# Editing a minibinder against a nuclear transport factor 2 family protein

The surface this minibinder covers is a mostly helical patch on a nuclear transport factor 2 family protein, where leucines and an isoleucine lie among negatively charged glutamates. The binder has 69 residues and three helices.

Target sequence: MQFKSTFLLLVLCLLFTNCKEQSNTQPEIKEDQVHGRLEVSNHNSEKNDLYYLLKEKDSLMFELSYNQLNTSILEELATDDIEFYHDQGGATYTKQDFIHGMKGLGNLSYKARRELVKGSTEVFPMYKNGEIYAAILKGEHAFYAKEPNEKPEYLTSTAKYTTLWILVNGEWKMSRIYSYDHQAPNN

Starting binder: REEVREFLAYLYGFAPNGGYSLLTPEEKRLFAKLVFLAAELRRDDPDEVAAAIEEYARRFRRARRASRR

Here is the predicted structure of the unmutated complex.
């Protein structure tokens, strides 16, 4: 019997929780428009613009693929060779296996929900020859379960995550995802 | 609030039918913003979030009309 441990491991992060750590939001950056310093100001403006762009793509990915169980967005947002590493569940090495793993959330006996920890997102642009080619997105998120009963949903786990976003033909795609420091609730 | 609810139903039906890949870059940004705000509606001040959804929905519809020309 072939049991897809990737399905279980994506699910298992929902069973461990207790996030005590709060990350700072990226502060607003005032524009600075001076000669020579314009290059530095442009990089800060690019970092700020990229922060919102990737934060919104990150939200789009989790809301549709995780919360709404619609993985079709991953065909658009992930590279063919995306790798996903889970600190308790191991890894997947292709987009096909990654999407297959995400679909496993539909097999749970409860409804799983992921929520970003407000203010935890950080984005770090990466350059080659002065041009952006990638970015690191870091954040923290919480997972909830809603049983098929009258009780309210409950926190199941928190975790940290880091995603490498790369530009592919002018479009930002996820290339590497690391999911780590999963914490279970004390109760 | 009825208008917001109807738009969110449209929004969540749009992506599963492959519509997201057909959007312009501006439309994709507005779509992602709307999905983010929809998630916030379940958590926080619903009136403030609903107002934001209505504003960005208007922007999305305008962008869609412009791209069809």
């Amino acid at each position: 019997m072939q049991f897809k441990s990737t399905f279980l491991l994506l699910v298992l992060c929902l069973l461990f929780t207790n996030c005590k750590e709060q990350s700072n939001t990226q502060p607003e950056i005032k524009e600075d428009q001076v000669h020579g310093r314009l290059e530095v100001s442009n990089h800060n403006s690019e970092k700020n613009d990229l922060y919102y762009l990737l934060k919104e793509k990150d939200s789009l990915m989790f809301e549709l693929s995780y919360n709404q169980l619609n993985t079709s967005i991953l065909e658009e947002l992930a590279t063919d060779d995306i790798e996903f590493y889970h600190d308790q569940g191991g890894a997947t090495y292709t987009k096909q296996d990654f999407i297959h793993g995400m679909k496993g959330l539909g097999n749970l006996s409860y409804k799983a929900r992921r929520e970003l920890v407000k203010g935890s997102t950080e984005v770090f642009p990466m350059y080659k020859n002065g041009e952006i080619y990638a970015a690191i997105l870091k954040g923290e998120h919480a997972f909830y379960a809603k049983e098929p009963n009258e009780k309210p949903e409950y926190l199941t786990s928190t975790a940290k995550y880091t995603t490498l976003w790369i530009l592919v033909n002018g479009e930002w795609k996820m290339s590497r995802i690391y999911s780590y420091d999963h914490q279970a609730p004390n109760n | 609030r009825e208008e917001v609810r109807e738009f969110l139903a449209y929004l969540y039906g749009f992506a599963p039918n492959g519509g997201y890949s057909l959007l312009t870059p501006e439309e994709k940004r507005l779509f992602a913003k709307l999905v983010f705000l929809a998630a916030e509606l379940r958590r926080d001040d619903p009136d403030e979030v609903a107002a934001a959804i209505e504003e960005y929905a208007r922007r999305f519809r305008r962008a869609r009309r412009a791209s069809r020309r």

All structures and binding effects here are computed, and only experiments could confirm them. Each variant is made from the running best, initially the starting binder, and compared with it. Edits always name binder residues.

1. Problem: What does Pro16Ala + Arg43Gln do, in the first and second helices? Solution: The variant is a better predicted binder and becomes the running best. Ala16 only grazes the target's Asn70, where proline packed, but neighbouring binder Ala15 gains a backbone hydrogen bond to Asn70 and rests against target Leu64. Gln43 replaces a salt bridge to target Glu115 with a hydrogen bond. Removing the rigid proline may let the backbone settle, though neither edit is tested alone.

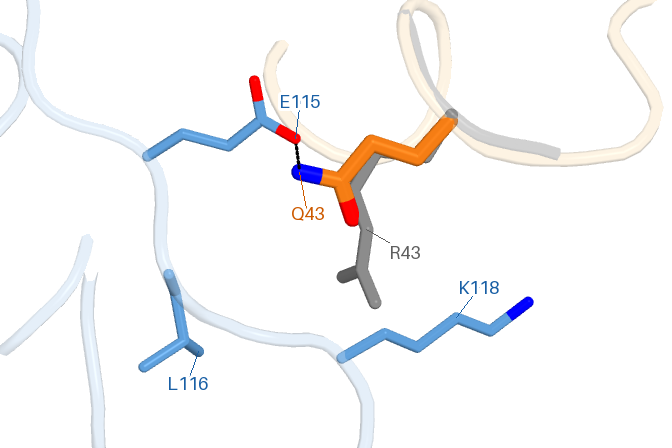
Arg43Gln, with the old side chain gray, the new one orange, and target Glu115, Leu116 and Lys118 blue. These views use one predicted model apiece and draw its polar contacts as dashes; the text goes by what most predictions agree on, which may be fewer bonds.

2. Problem: How does Tyr12Met + Gln43Leu fare? Solution: The predicted effect is strongly negative. In the running best, Tyr12 on the first helix hydrogen-bonds to target Glu63 and nestles against Glu63, Leu64 and Gln68, while Gln43 hydrogen-bonds to target Glu115. Neither new side chain can donate those bonds, which may be why the variant has no reliable modelled placement.

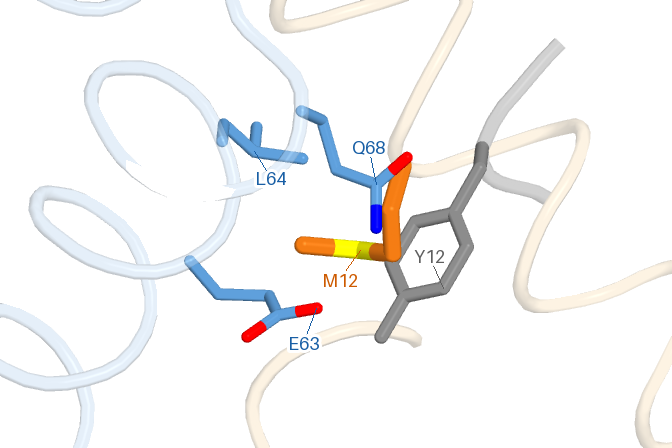
Tyr12Met beside target Glu63, Leu64 and Gln68.

3. Problem: What about Lys33Leu + Glu40Lys + Asp44Thr, in the second helix and following loop? Solution: This is a far poorer predicted binder, with an uncertain position on the target. Lys33 and Asp44 form salt bridges to the target, the first with Glu56 and the second with Arg37 and Lys118. Neutral replacements cannot keep them. Glu40, whose charge is reversed, only brushes target Arg37, so the lost bridges seem likelier causes.

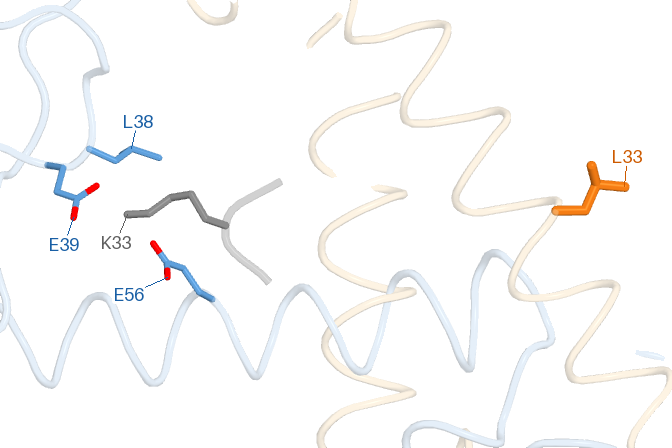
Lys33Leu with target Leu38, Glu39 and Glu56.

4. Problem: What follows from Lys33Met + Glu40Asp? Solution: The predicted effect is large and negative, and no dependable complex emerges. Methionine has roughly lysine's reach but no charge to pair with target Glu56. Since Glu40Asp keeps its charge at a marginal contact, suspicion falls mainly on losing Lys33.

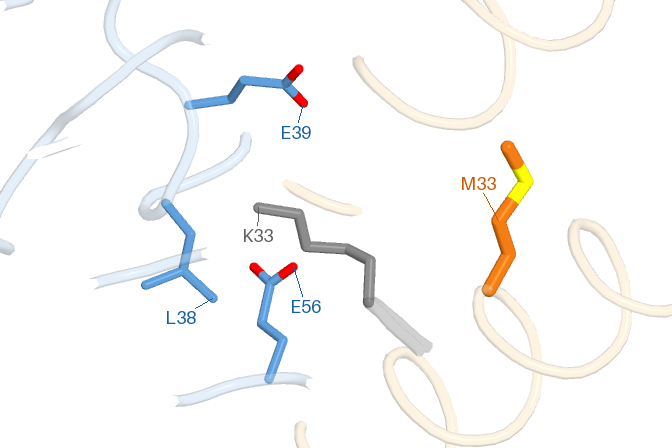
Lys33Met near target Leu38, Glu39 and Glu56.

5. Problem: How does Arg42Asn + Glu48Phe + Tyr56Gln compare, across the second and third helices? Solution: It makes a much poorer predicted binder. The edits remove the charges that pair Arg42 with target Glu63 and Glu48 with target Arg37, along with the Tyr56 ring that leans on target Glu39. Any could matter, and the new arrangement is too uncertain to interpret.

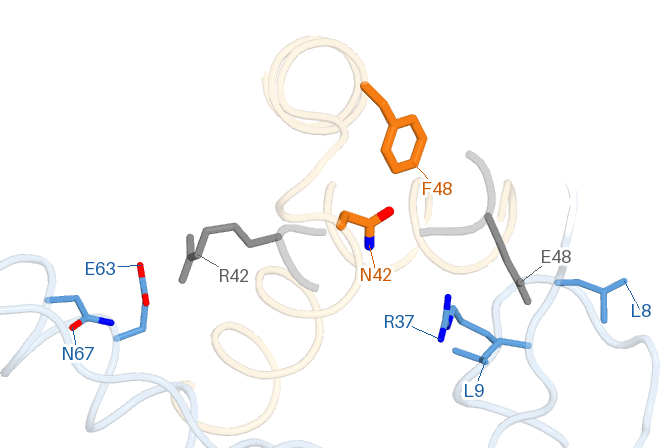
Arg42Asn + Glu48Phe, with target residues including Arg37, Glu63 and Asn67.

6. Problem: What happens with Tyr12Gln + Leu37Gln + Glu48Asp? Solution: The predicted effect is sharply negative, leaving the binder without a clear seat. Glutamine can hydrogen-bond but lacks tyrosine's broad ring for covering target Leu64. The binder's Leu37 has no stable target contact, though it might support the fold, and the shorter Asp48 may struggle to reach target Arg37.

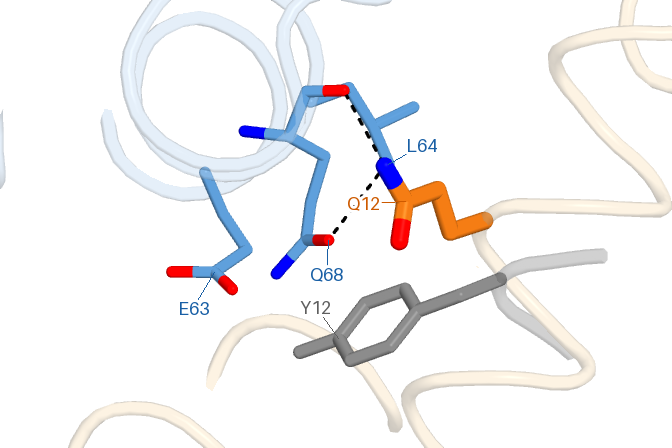
Tyr12Gln and target Glu63, Leu64 and Gln68.

7. Problem: What does Val49Phe + Tyr56Arg do in the third helix? Solution: A far poorer predicted binder results, with no trustworthy placement. Before the edits, Val49 lies against target Arg37 and Tyr56 against target Glu39. Phenylalanine may be too bulky. Arginine could in principle pair with that glutamate, so the contacts do not fully explain the loss.

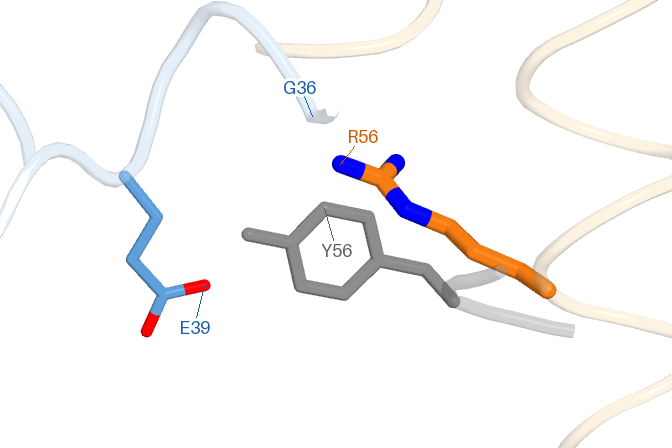
Tyr56Arg alongside target Gly36 and Glu39.

8. Problem: Where does Ala16Asp + Phe36Gly lead? Solution: Its predicted effect is negative. Asp16 gains a hydrogen bond to target Asn70, but glycine gives up the packing of Phe36 against target Lys55, Glu56 and Ser59. The binder shifts, and its Gln43 loses the bond to target Glu115. The missing side chain, and glycine's tendency to loosen helices, plausibly outweigh the gain.

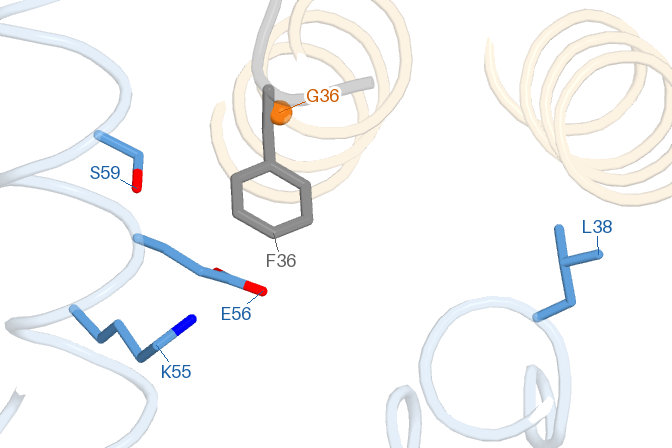
Phe36Gly with target Leu38, Lys55, Glu56 and Ser59.

9. Problem: How does Ala32Arg + Glu48Ala turn out? Solution: The variant is a poorer predicted binder. Arg32, on the second helix, reaches target Leu60 but brings its positive charge near target Lys57, while Ala48 drops the salt bridge to target Arg37. As the binder moves, its Ala15 gains a backbone hydrogen bond to target Ser72 but leaves Leu64, and contacts from Phe36 to target Ser59 and Gln43 to target Glu115 break. Both repulsion and lost attraction may contribute.

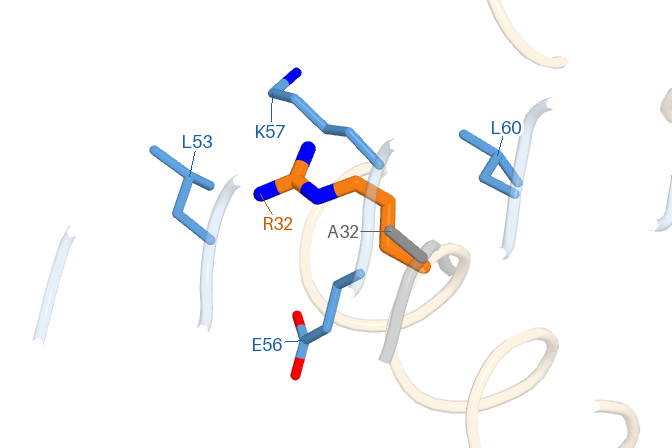
Ala32Arg among target Leu53, Glu56, Lys57 and Leu60.

10. Problem: What is the effect of Arg29Val + Val35Leu + Glu48Leu? Solution: It is predicted to be strongly negative, and the complex becomes ill-defined. Val35, on the second helix, sits against target Leu60 and Glu63, where a larger leucine may not fit. Leu48 also cannot pair with target Arg37. Arg29 has no consistent target contact, although valine is less suited to a helix.

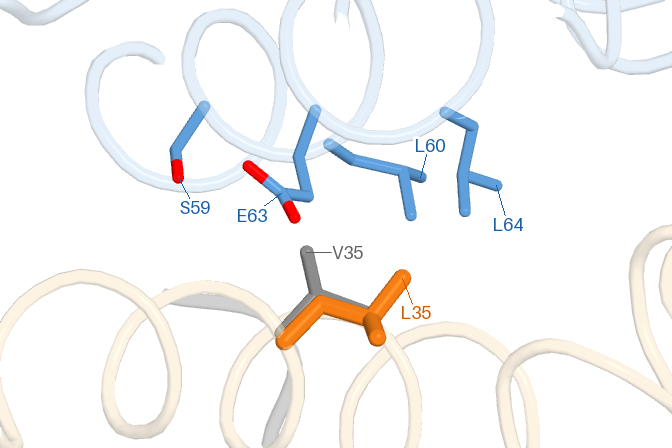
Val35Leu beside target Ser59, Leu60, Glu63 and Leu64.

11. Problem: What comes of Arg29Lys + Phe31Pro + Arg59Thr? Solution: This variant is a much poorer predicted binder and cannot be placed reliably. Phe31 covers target Leu60, and proline both removes that ring and is likely to disrupt the second helix. It is the leading suspect, since Arg29Lys is conservative and the binder's Arg59 only skims target Glu39.

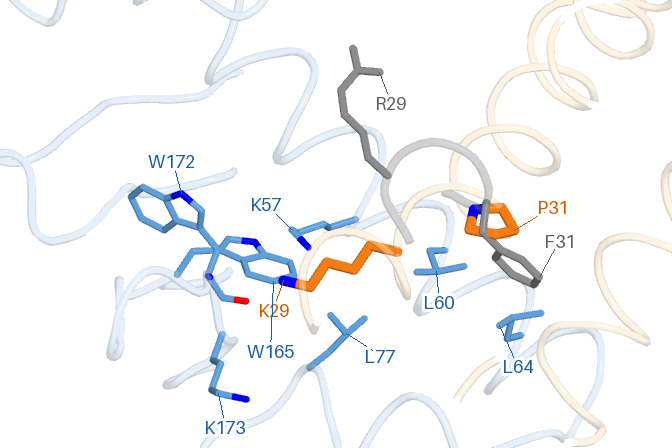
Arg29Lys + Phe31Pro, with target residues including Lys57, Leu60 and Leu64.

12. Problem: How does Lys28Leu + Glu40Asn + Tyr56Trp perform? Solution: The predicted effect is heavily negative, with no convincing bound arrangement. Leucine cannot keep the salt bridge from Lys28, early in the second helix, to target Glu76. Tryptophan also adds bulk near target Glu39, while Asn40 alters only a faint contact. The lost bridge is a reasonable but unisolated explanation.

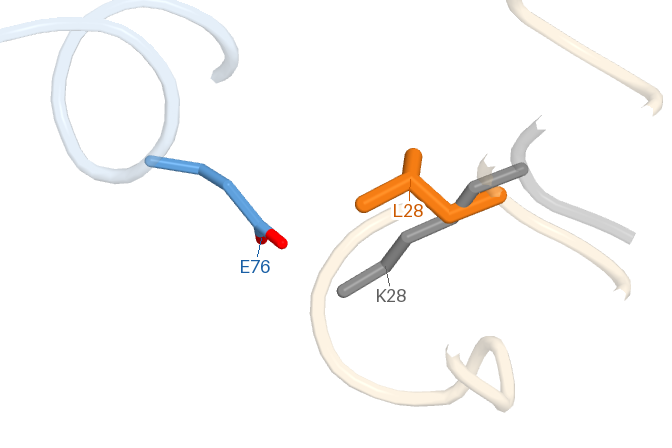
Lys28Leu and target Glu76.

13. Problem: What does Tyr12Trp + Glu48Val bring? Solution: It gives a far poorer predicted binder whose placement is unresolved. Tryptophan remains aromatic but is larger and lacks the hydroxyl that suits target Glu63. Aromatic character alone may be insufficient here, although valine's inability to pair with target Arg37 complicates that reading.

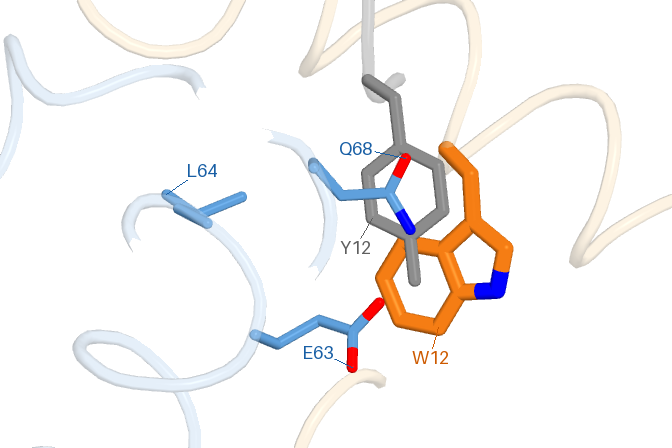
Tyr12Trp near target Glu63, Leu64 and Gln68.

14. Problem: What about Ala16Asn + Lys33Leu? Solution: The predicted effect is very negative, and the new contacts cannot be read with confidence. Ala16 has little contact with target Asn70 to lose, whereas Lys33 both lies along and pairs with target Glu56. Together with variants 3 and 4, this suggests the lysine's charge matters, though each includes other edits.

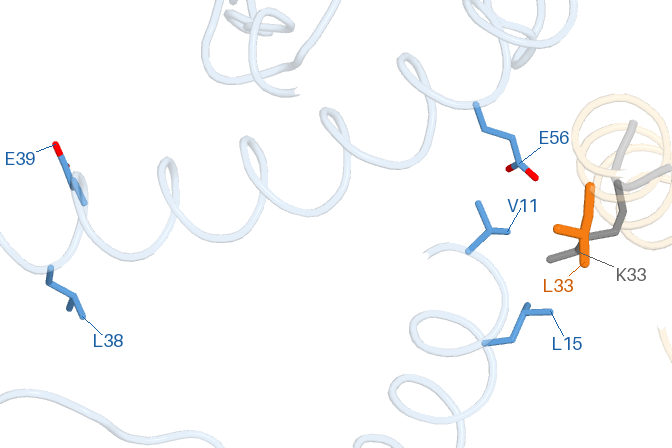
Lys33Leu, with target residues including Leu38, Glu39 and Glu56.

15. Problem: How does Asn17Lys + Phe36Leu + Pro46Ser fare? Solution: The variant is a far better predicted binder, and all three edits join the running best. The binder shifts, with Leu36 touching target Lys55, Glu56 and Ser59 as phenylalanine did. Positions 17, in the first helix, and 46, in a loop, make no lasting target contact before or after. The smaller leucine may allow a snugger fit, but the contacts do not explain so large a gain, and added positive charge or a freer loop could contribute.

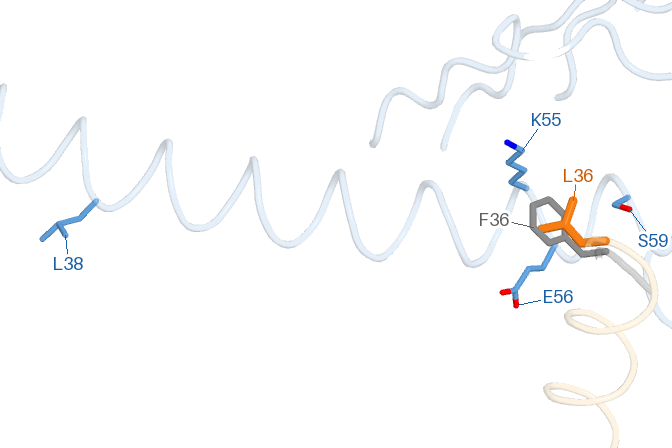
Phe36Leu with target Leu38, Lys55, Glu56 and Ser59.

16. Problem: What happens with Tyr12His + Ala32Arg + Glu40Trp? Solution: The predicted effect is strongly negative, with no credible complex to inspect. The shorter histidine may miss tyrosine's hydrogen bond to target Glu63. Arginine replaces a compact alanine against target Leu60 and might approach target Lys57, as in variant 9. Tryptophan adds bulk where Glu40 only grazes target Lys55. Their contributions cannot be separated.

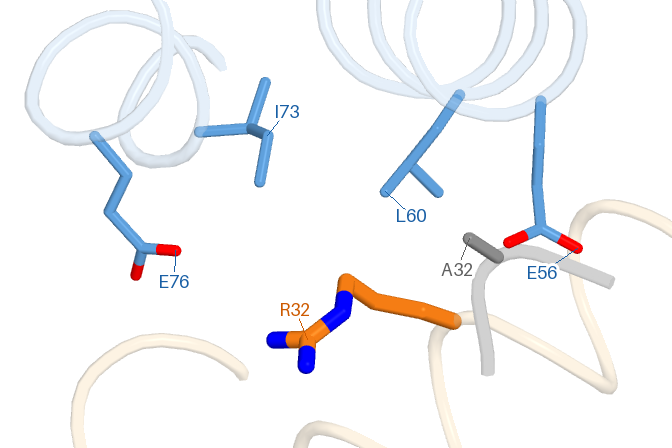
Ala32Arg beside target Glu56, Leu60, Ile73 and Glu76.

The overall best is variant 15, carrying Pro16Ala + Asn17Lys + Phe36Leu + Arg43Gln + Pro46Ser. It is a far better predicted binder than the start, and its interface is modelled with confidence.

Final binder: REEVREFLAYLYGFAAKGGYSLLTPEEKRLFAKLVLLAAELRQDDSDEVAAAIEEYARRFRRARRASRR

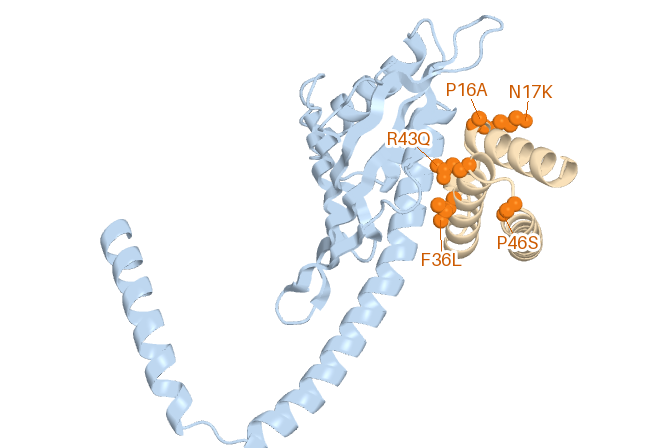
The final complex, with the target pale blue, the binder pale orange, and side chains that differ from the start as orange spheres.

So what does this target want? The predictions favor hydrophobic cover for its Leu60, Leu64 and Ile73, supplied by the binder's Tyr12, Ala15, Tyr20, Phe31, Ala32 and Val35. Tyrosine seems especially suited to position 12, combining a ring with a hydrogen bond to target Glu63. The best design keeps binder positions 32 and 35 compact, has leucine at 36, and carries alanine at 16, beside the backbone hydrogen bond from Ala15 to target Asn70.

Around that centre, the predictions favor complementary charges: binder Lys28, Lys33, Arg42 and Asp44 pair with target Glu76, Glu56, Glu63 and Lys118, respectively. Binder position 43 can be neutral and polar, with glutamine resting on target Glu115 and hydrogen-bonding to the backbone of target Leu116.

They disfavor variants that replace the binder's Tyr12, neutralize those paired charges, enlarge positions 32 or 35, or put proline or glycine in the second helix. Variants editing Glu48 or Tyr56 in the third helix also fare poorly, although neither residue features in the final interface. Because every variant combines edits, these preferences for individual positions remain inferences.